# Shaping a helical minibinder against a DUF167 protein

A site made largely of loops poses an awkward chemical problem. On this DUF167 domain-containing protein from Pirellulaceae, flexible, positively charged side chains lie among small residues that leave the backbone exposed. Water suits these groups well, so a binder must compensate for whatever water it displaces. The structures and binding outcomes described here are all computed predictions, not experimental measurements.

Target sequence: MIEVAVHAKPGASKNVVGGTHDGRLQVRVTAPADKGKANAAIRKVLGKALSIPPSSIELISGATSRQKRFAIDADAQTADRIQNELQRLMTSG

Starting minibinder, 88 residues: SYLMKAVDKVLDELSEEIEKKGKVEPEEYESKFKKILEIVERNKPEARREVEKALSEYGEELQRAKDVEELGDILMQLADRIEKILEQ

Modelled complex:
């Protein structure tokens, strides 16, 4: 299991995963903060960026905040790949 | 920005209470709103009036919210609105 801290920006002009904001992976989504759309969109774009299904990504804290934490369920080999990709994404901004 | 980081910290205190309790009382968010206005007044006084108006509007929305999902949507919208005001 991997935990990732995210700074979410709903209502952005583009979907983007990358860079850091206050030590958190920055995730921008076009979906608004409305009717749960933002949280679902964040799981979807994060899953795409990490090449994993959104169903393996669970919000574990920050449901009401732009500062969120997610848990990713993965086996040992997939977990190593995901950790490397997260490091790359956090420095790409 | 450092200013928006300080505002986010106050909003996150409110978020933590809401997630823990499943609700929020007016006294609680009004106290946090006063803190936000003090931070804005001290650091970017030209933005105070517009931030105060946003806080008033979203405070009314918080009173009408039916559940934690709606409270969360309102708080994220408020954070975004304040950030846009402060970046002008």
């Amino acid at each position: 299991m991997i935990e990732v801290a995210v700074h979410a920006k709903p209502g952005a002009s583009k979907n983007v995963v990358g860079g850091t904001h206050d030590g958190r992976l920055q995730v921008r989504v076009t979906a608004p903060a409305d009717k749960g759309k933002a949280n679902a969109a964040i799981r979807k774009v994060l899953g795409k960026a990490l090449s994993i299904p959104p169903s393996s990504i669970e919000l574990i804290s920050g449901a009401t905040s732009r500062q969120k934490r997610f848990a990713i369920d993965a086996d040992a080999q997939t977990a190593d790949r995901i950790q490397n990709e997260l490091q790359r994404l956090m420095t790409s901004g | 920005s450092y200013l928006m980081k300080a505002v986010d910290k106050v909003l996150d205190e409110l978020s933590e209470e809401i997630e823990k309790k499943g609700k929020v009382e007016p006294e609680e968010y009004e106290s946090k709103f006063k803190k936000i206005l003090e931070i804005v007044e001290r650091n970017k006084p030209e933005a105070r009036r517009e931030v105060e108006k946003a806080l008033s509007e979203y405070g009314e929305e918080l009173q009408r919210a039916k559940d934690v999902e709606e409270l969360g949507d309102i708080l994220m919208q408020l954070a975004d609105r304040i950030e846009k005001i402060l970046e002008q």

The binder meets the target mainly through helices 1 and 4. Each design is made from, and compared with, the current lead, meaning the best design so far. Mutations are always in the binder.

## Ala79→Gly

Ala79, on helix 4, rests its methyl group against the target's Arg66. With glycine here, the design ranks lower than the starting sequence, which remains the current lead. Gly79 hardly reaches Arg66, and helix 1 loses contacts with target Gly62 and Thr64. Lost packing and glycine's weak helix preference may both contribute.

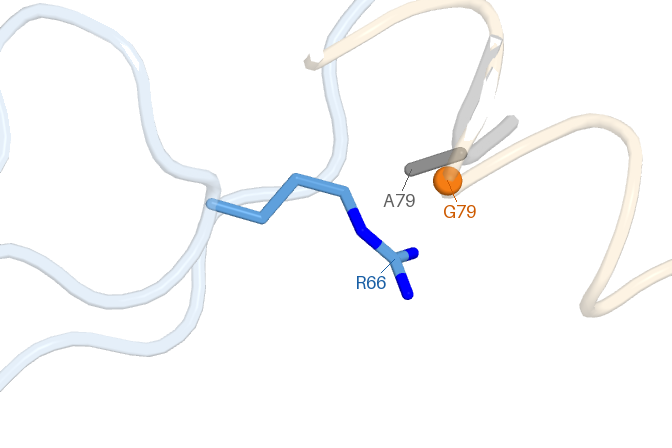
Ala79→Gly beside target Arg66, with the old side chain in gray, the new one in orange and target residues in blue. The close-ups each come from a single predicted structure, whose polar contacts are dashed; the text goes by what most predictions agree on, which may be fewer bonds.

## Asp8→Glu and Gln77→Phe

Asp8, on helix 1, forms a salt bridge with target Arg66, while Gln77, on helix 4, hydrogen-bonds to the backbone of target Ala33. The double mutant is far more likely to bind, by the model, and becomes the current lead.

Glu8 keeps the salt bridge, and Phe77 lies against target Pro10, Gly11 and Ala31. Nearby, binder Glu70 now touches target Lys35, and binder Asp73 bonds to the backbone of target Gly36, although some other contacts lapse. An aromatic ring plausibly suits this small nonpolar patch, but the effects of the two mutations cannot be separated.

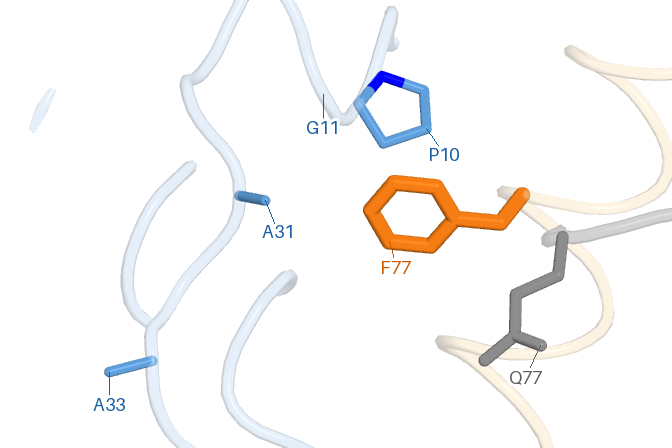
Gln77→Phe with target Pro10, Gly11, Ala31 and Ala33.

## Glu70→Ser and Glu83→Asn

On helix 4, Glu70 leans on target Lys35 and Glu83 pairs with target Arg66. Replacing both drops the design far below the current lead. The model cannot place this binder with confidence, so its contacts are unknown. Removing acids that face basic residues probably weakens electrostatic attraction.

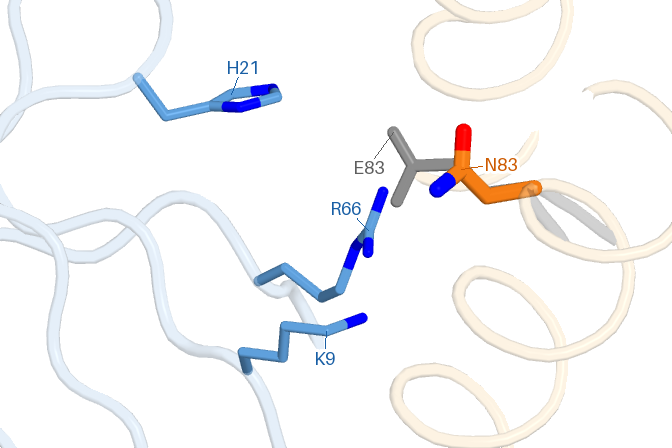
Glu83→Asn, overlaid on the current lead's pose, with target Lys9, His21 and Arg66.

## Asp80→Glu

Asp80, on helix 4, forms salt bridges with target Lys9 and Arg66 and touches Pro10. The longer acid ranks far lower. Glu80 retains these interactions and also packs against Lys9, so the contacts do not explain the drop. The extra methylene may make the same pairing more strained.

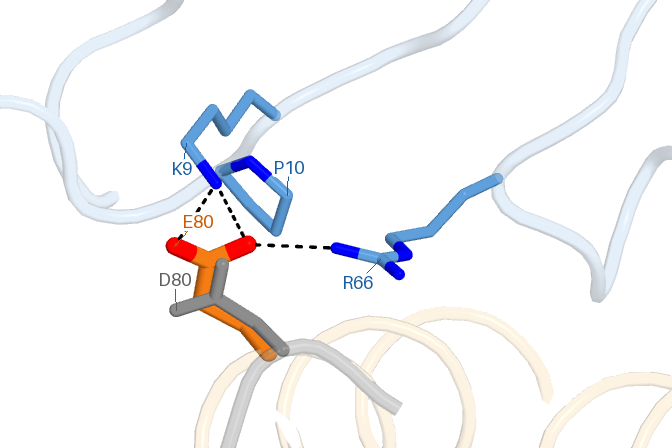
Asp80→Glu among target Lys9, Pro10 and Arg66.

## Glu8→Ser and Glu69→Leu

Glu8 pairs with target Arg66, and Glu69, on helix 4, sits against target Gly36. By the model, this design is much less likely to bind. No reliable arrangement of the complex emerges. Serine cannot form the salt bridge and leucine brings hydrocarbon to a polar loop, so either could be responsible.

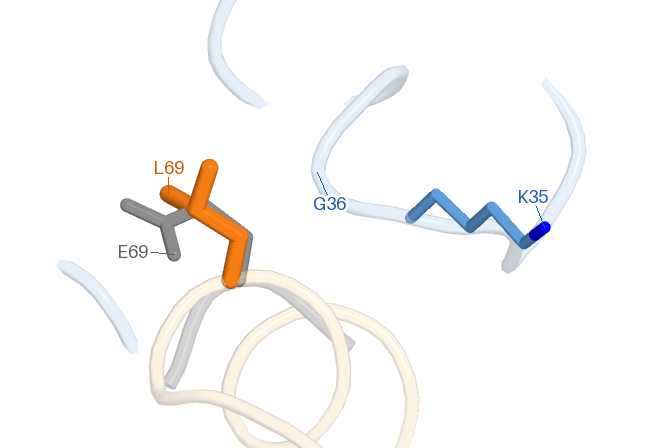
Glu69→Leu near target Lys35 and Gly36.

## Glu19→Ser

Glu19 extends from helix 1 along target Gly62, Ala63 and Thr64, hydrogen-bonding to the loop's backbone and the threonine hydroxyl. Serine here ranks far lower. It only grazes Thr64 and is apparently too short to stand in for a carboxylate that reaches into the loop.

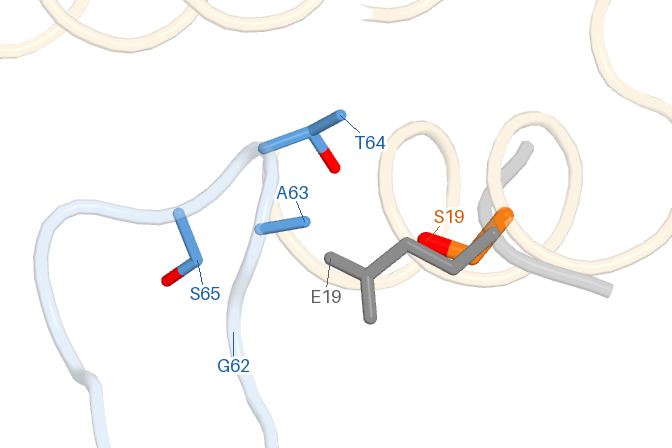
Glu19→Ser along target Gly62, Ala63, Thr64 and Ser65.

## Glu8→Tyr and Ala79→Gly

Both original residues meet target Arg66, Glu8 through charge and Ala79 through packing. The model rates the combination much less likely to bind and finds no dependable placement for it. Glycine is already unfavorable alone in the starting design, and losing the acid may compound the cost.

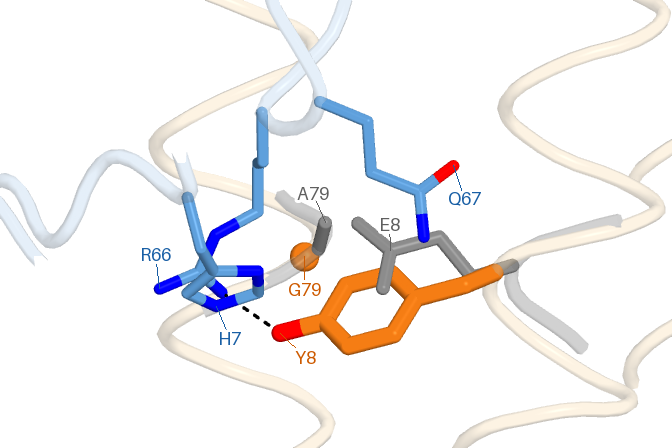
Glu8→Tyr and Ala79→Gly with target His7, Arg66 and Gln67.

## Ser15→Thr

Ser15, on helix 1, nestles against target Thr64 and hydrogen-bonds to its backbone and side chain. Adding a methyl group sends the design far down the ranking. Thr15 still touches Thr64 but loses the hydrogen bonds, and binder Asp12 lets go of target Gln67. The branched side chain likely prevents the hydroxyl from lining up.

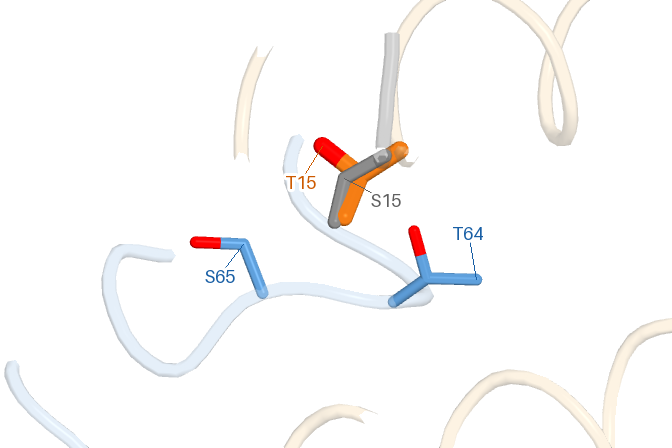
Ser15→Thr beside target Thr64 and Ser65.

## Glu69→Trp and Glu83→Ala

Glu69 contacts target Gly36, while Glu83, farther along helix 4, forms a salt bridge with target Arg66. This pair of mutations ranks far lower. The predicted complex is too uncertain to read, but as with Glu70→Ser and Glu83→Asn, the loss of negative charge is a plausible cause.

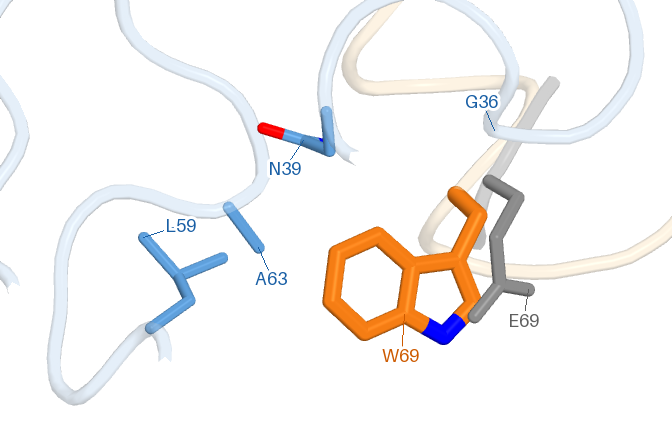
Glu69→Trp with target Gly36, Asn39, Leu59 and Ala63.

## Glu69→Tyr and Asp80→Thr

Glu69 borders target Gly36, and Asp80 bridges target Lys9 and Arg66 beside Pro10. Binding is much less likely with these mutations, by the model. Tyr69 stays against Gly36, whereas Thr80 offers only a hydrogen bond to Arg66. New contacts elsewhere on helix 4 seem not to repay the lost salt bridges, though tyrosine may share the blame.

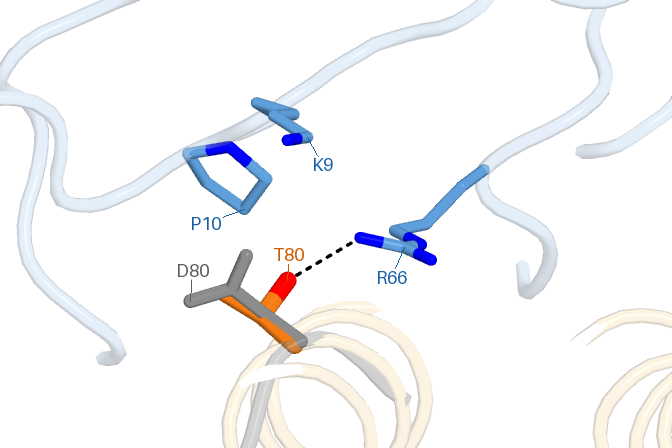
Asp80→Thr with target Lys9, Pro10 and Arg66.

## Asp73→Glu

Asp73, on helix 4, hydrogen-bonds to the backbone of target Gly36, Lys37 and Ala38, where a loop enters a helix. Exposed amides at such a junction are natural partners for a carboxylate. The glutamate design ranks far below the current lead. It keeps those bonds and adds packing against target Lys35, leaving the result unexplained by contacts. Ordering a longer, more flexible side chain may cost more.

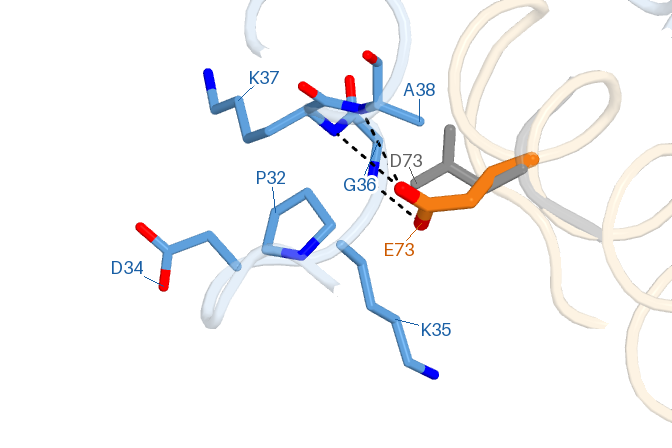
Asp73→Glu with target Pro32 and the stretch from Asp34 to Ala38.

## Ile74→Ala

Ile74 lies on helix 4 and has no persistent contact with the target. With alanine, the design ranks higher and becomes the current lead, carrying Glu8 and Phe77 forward too.

Ala74 makes no lasting contact either. Elsewhere, binder Glu19 gains a hydrogen bond to the backbone of target Gly62, and binder Glu69 gains one to target Asn39. The effect appears indirect, perhaps because a smaller side chain lets the helices settle differently.

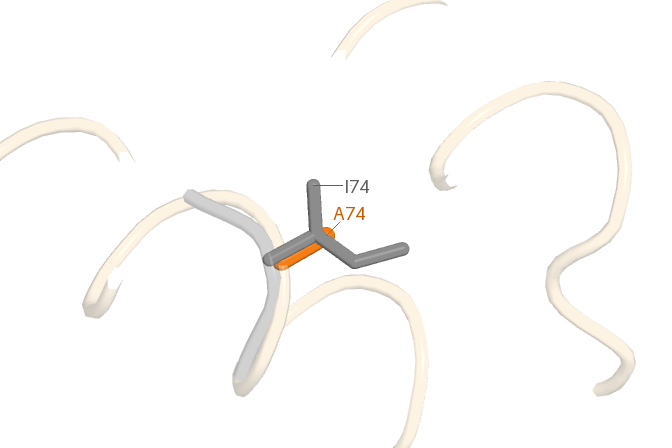
Ile74→Ala, with no target residue near enough to be drawn.

## Met76→Trp

Met76, on helix 4, lies against target Ser65, Arg66 and Lys68. The model finds the tryptophan design far less likely to bind. The ring bonds to the backbone of target Ala8 and touches a broad surface including Lys9, Pro10, Val29 and Ile42. However, binder Asp80 loses its salt bridge to Lys9, and binder Glu19 its bond to target Gly62. The added bulk seems to disrupt more than it contributes.

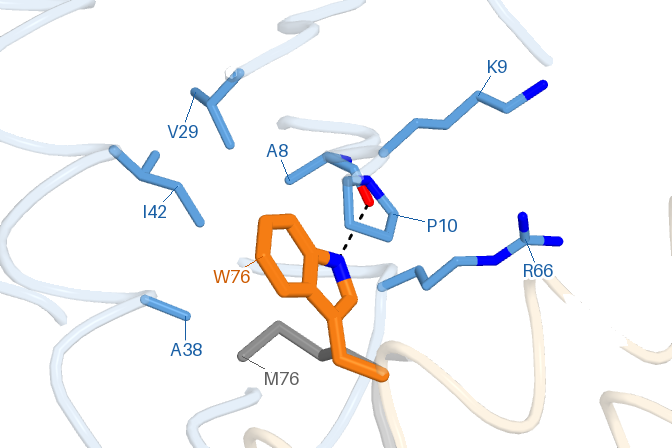
Met76→Trp among target Ala8, Lys9, Pro10, Val29, Ala38, Ile42 and Arg66.

## Lys5→Ser and Glu61→Ile

Lys5, on helix 1, forms a salt bridge with target Asp22, as Glu61, on helix 3, does with target Lys35. The resulting design ranks much lower. Ser5 has no stable partner, Ile61 just brushes target Asp34, and binder Glu70 parts from Lys35. The lost charge pairs probably matter, though their separate shares are unknown.

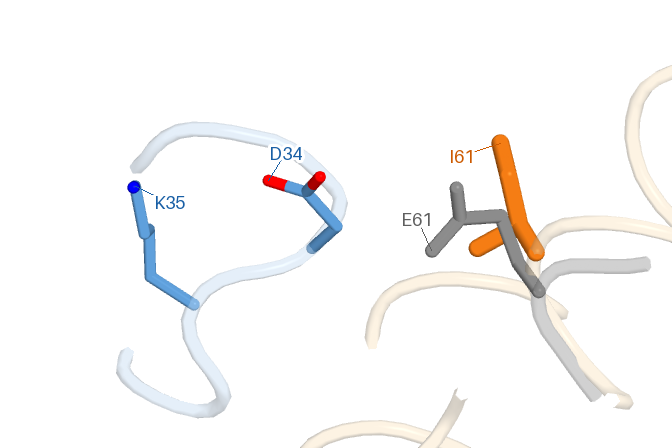
Glu61→Ile near target Asp34 and Lys35.

## Gly72→Ser

Gly72, on helix 4, makes only glancing contact with target Ala63 and Thr64. Serine puts the design far below the current lead. It bonds to the Ala63 backbone and presses against Thr64, while binder Glu69 loses its bond to target Asn39. Even a small side chain may act as a wedge here.

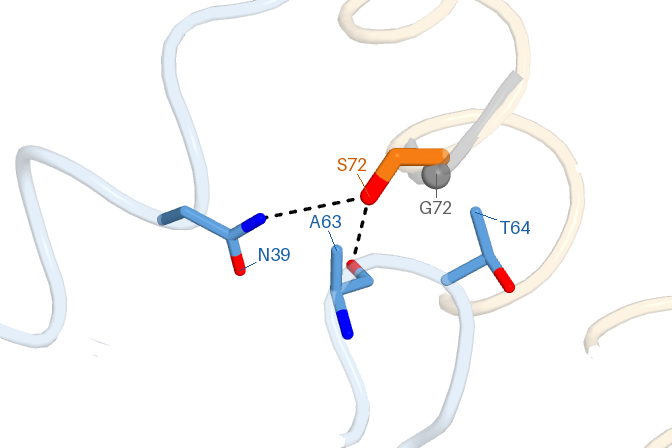
Gly72→Ser with target Asn39, Ala63 and Thr64.

## Val68→Ala

Val68, also on helix 4, lightly touches target Ala63 and Thr64. The alanine version is less likely to bind, by the model. Ala68 skims only Thr64, and the hydrogen bonds that appear with Ile74→Ala vanish. Valine may help position its neighbors despite making little contact itself.

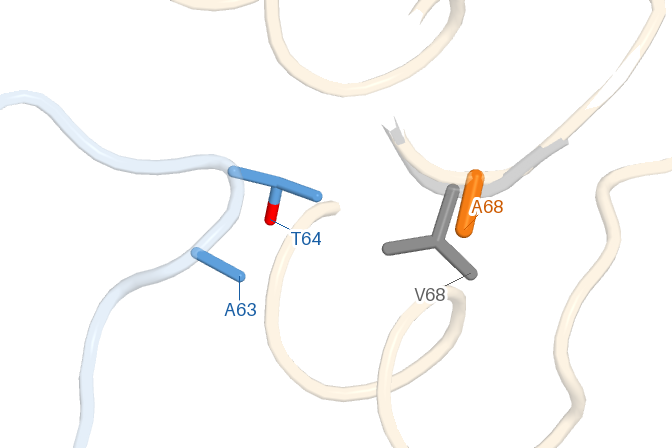
Val68→Ala beside target Ala63 and Thr64.

## Glu8→His

This mutation changes Glu8, a salt-bridge partner of target Arg66, on its own. The design ranks far lower. His8 makes a hydrogen bond in place of the salt bridge, binder Lys5 separates from target Asp22, and binder Asp12 loses its bonds to target Ser65 and Gln67. Consistent with the serine and tyrosine designs, position 8 appears to need negative charge.

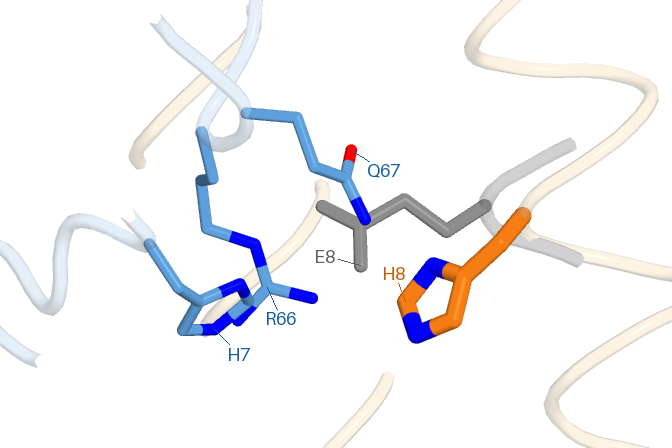
Glu8→His with target His7, Arg66 and Gln67.

## Ser15→Arg

Ser15 holds target Thr64 through close packing and hydrogen bonds. Arginine makes binding much less likely in the model. It keeps a bond to the Thr64 backbone and spreads onto target Ser65, but misses the threonine hydroxyl, and binder Lys5 and Asp12 lose their polar links. Together with the threonine result, this suggests little room for anything larger than serine.

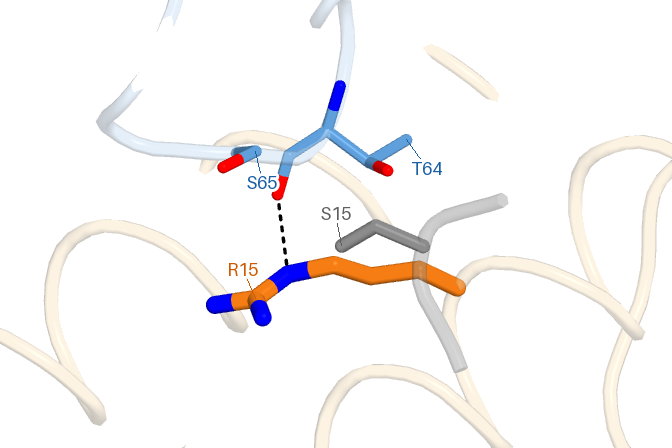
Ser15→Arg against target Thr64 and Ser65.

## Leu75→His

Leu75, on helix 4, provides a nonpolar surface for target Thr64. With histidine, the ranking falls sharply. His75 still touches Thr64 and binder Met76 gains contacts, but binder Ser15 and Glu19 lose part of their hold on the same loop. A polar, rigid ring may shift that loop relative to helix 1.

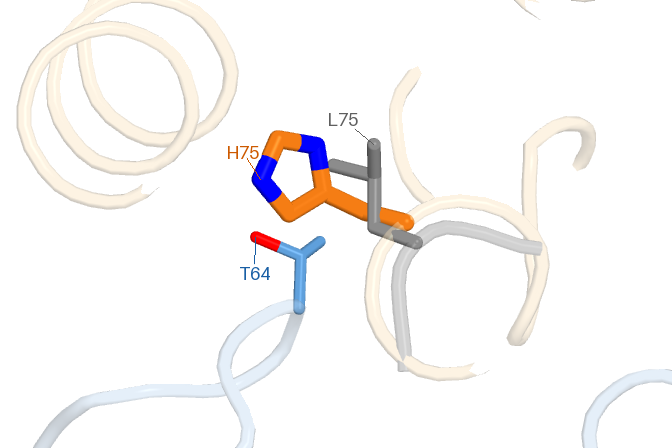
Leu75→His next to target Thr64.

## The final design

The best design combines Asp8→Glu, Ile74→Ala and Gln77→Phe. It ranks far higher than the starting binder, and its interface is predicted with confidence.

Final sequence: SYLMKAVEKVLDELSEEIEKKGKVEPEEYESKFKKILEIVERNKPEARREVEKALSEYGEELQRAKDVEELGDALMFLADRIEKILEQ

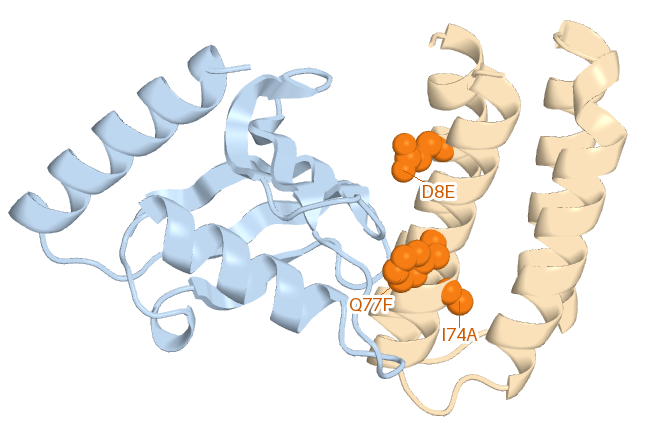
The final complex, with the target in pale blue, the binder in pale orange and the side chains that differ from the start as orange spheres.

## What this target wants from a binder

The predictions favor acids facing the target's basic residues. Binder Glu8, Asp80 and Glu83 surround target Arg66, with the latter two also reaching Lys9, while binder Glu61 and Glu70 meet target Lys35. Binder Lys5 supplies the opposite charge for target Asp22. Length matters too, with aspartate preferred over glutamate at positions 73 and 80.

The target's loops call for closely fitted polar groups: binder Ser15 and Glu19 around target Thr64, binder Asp12 at target Ser65 and Gln67, and binder Asp73 at the backbone of target Gly36 to Ala38. Among these, the favored binder packs with Leu75, Met76, Phe77 and Ala79, retains Val68, and stays small at Gly72 and Ala74.

The model disfavors removing interface acids, shortening Glu19, putting histidine at position 75, or adding bulk at positions 15, 72 and 76. A new contact is best judged by what happens around it, since designs that gain one while disturbing existing hydrogen bonds and salt bridges often rank lower.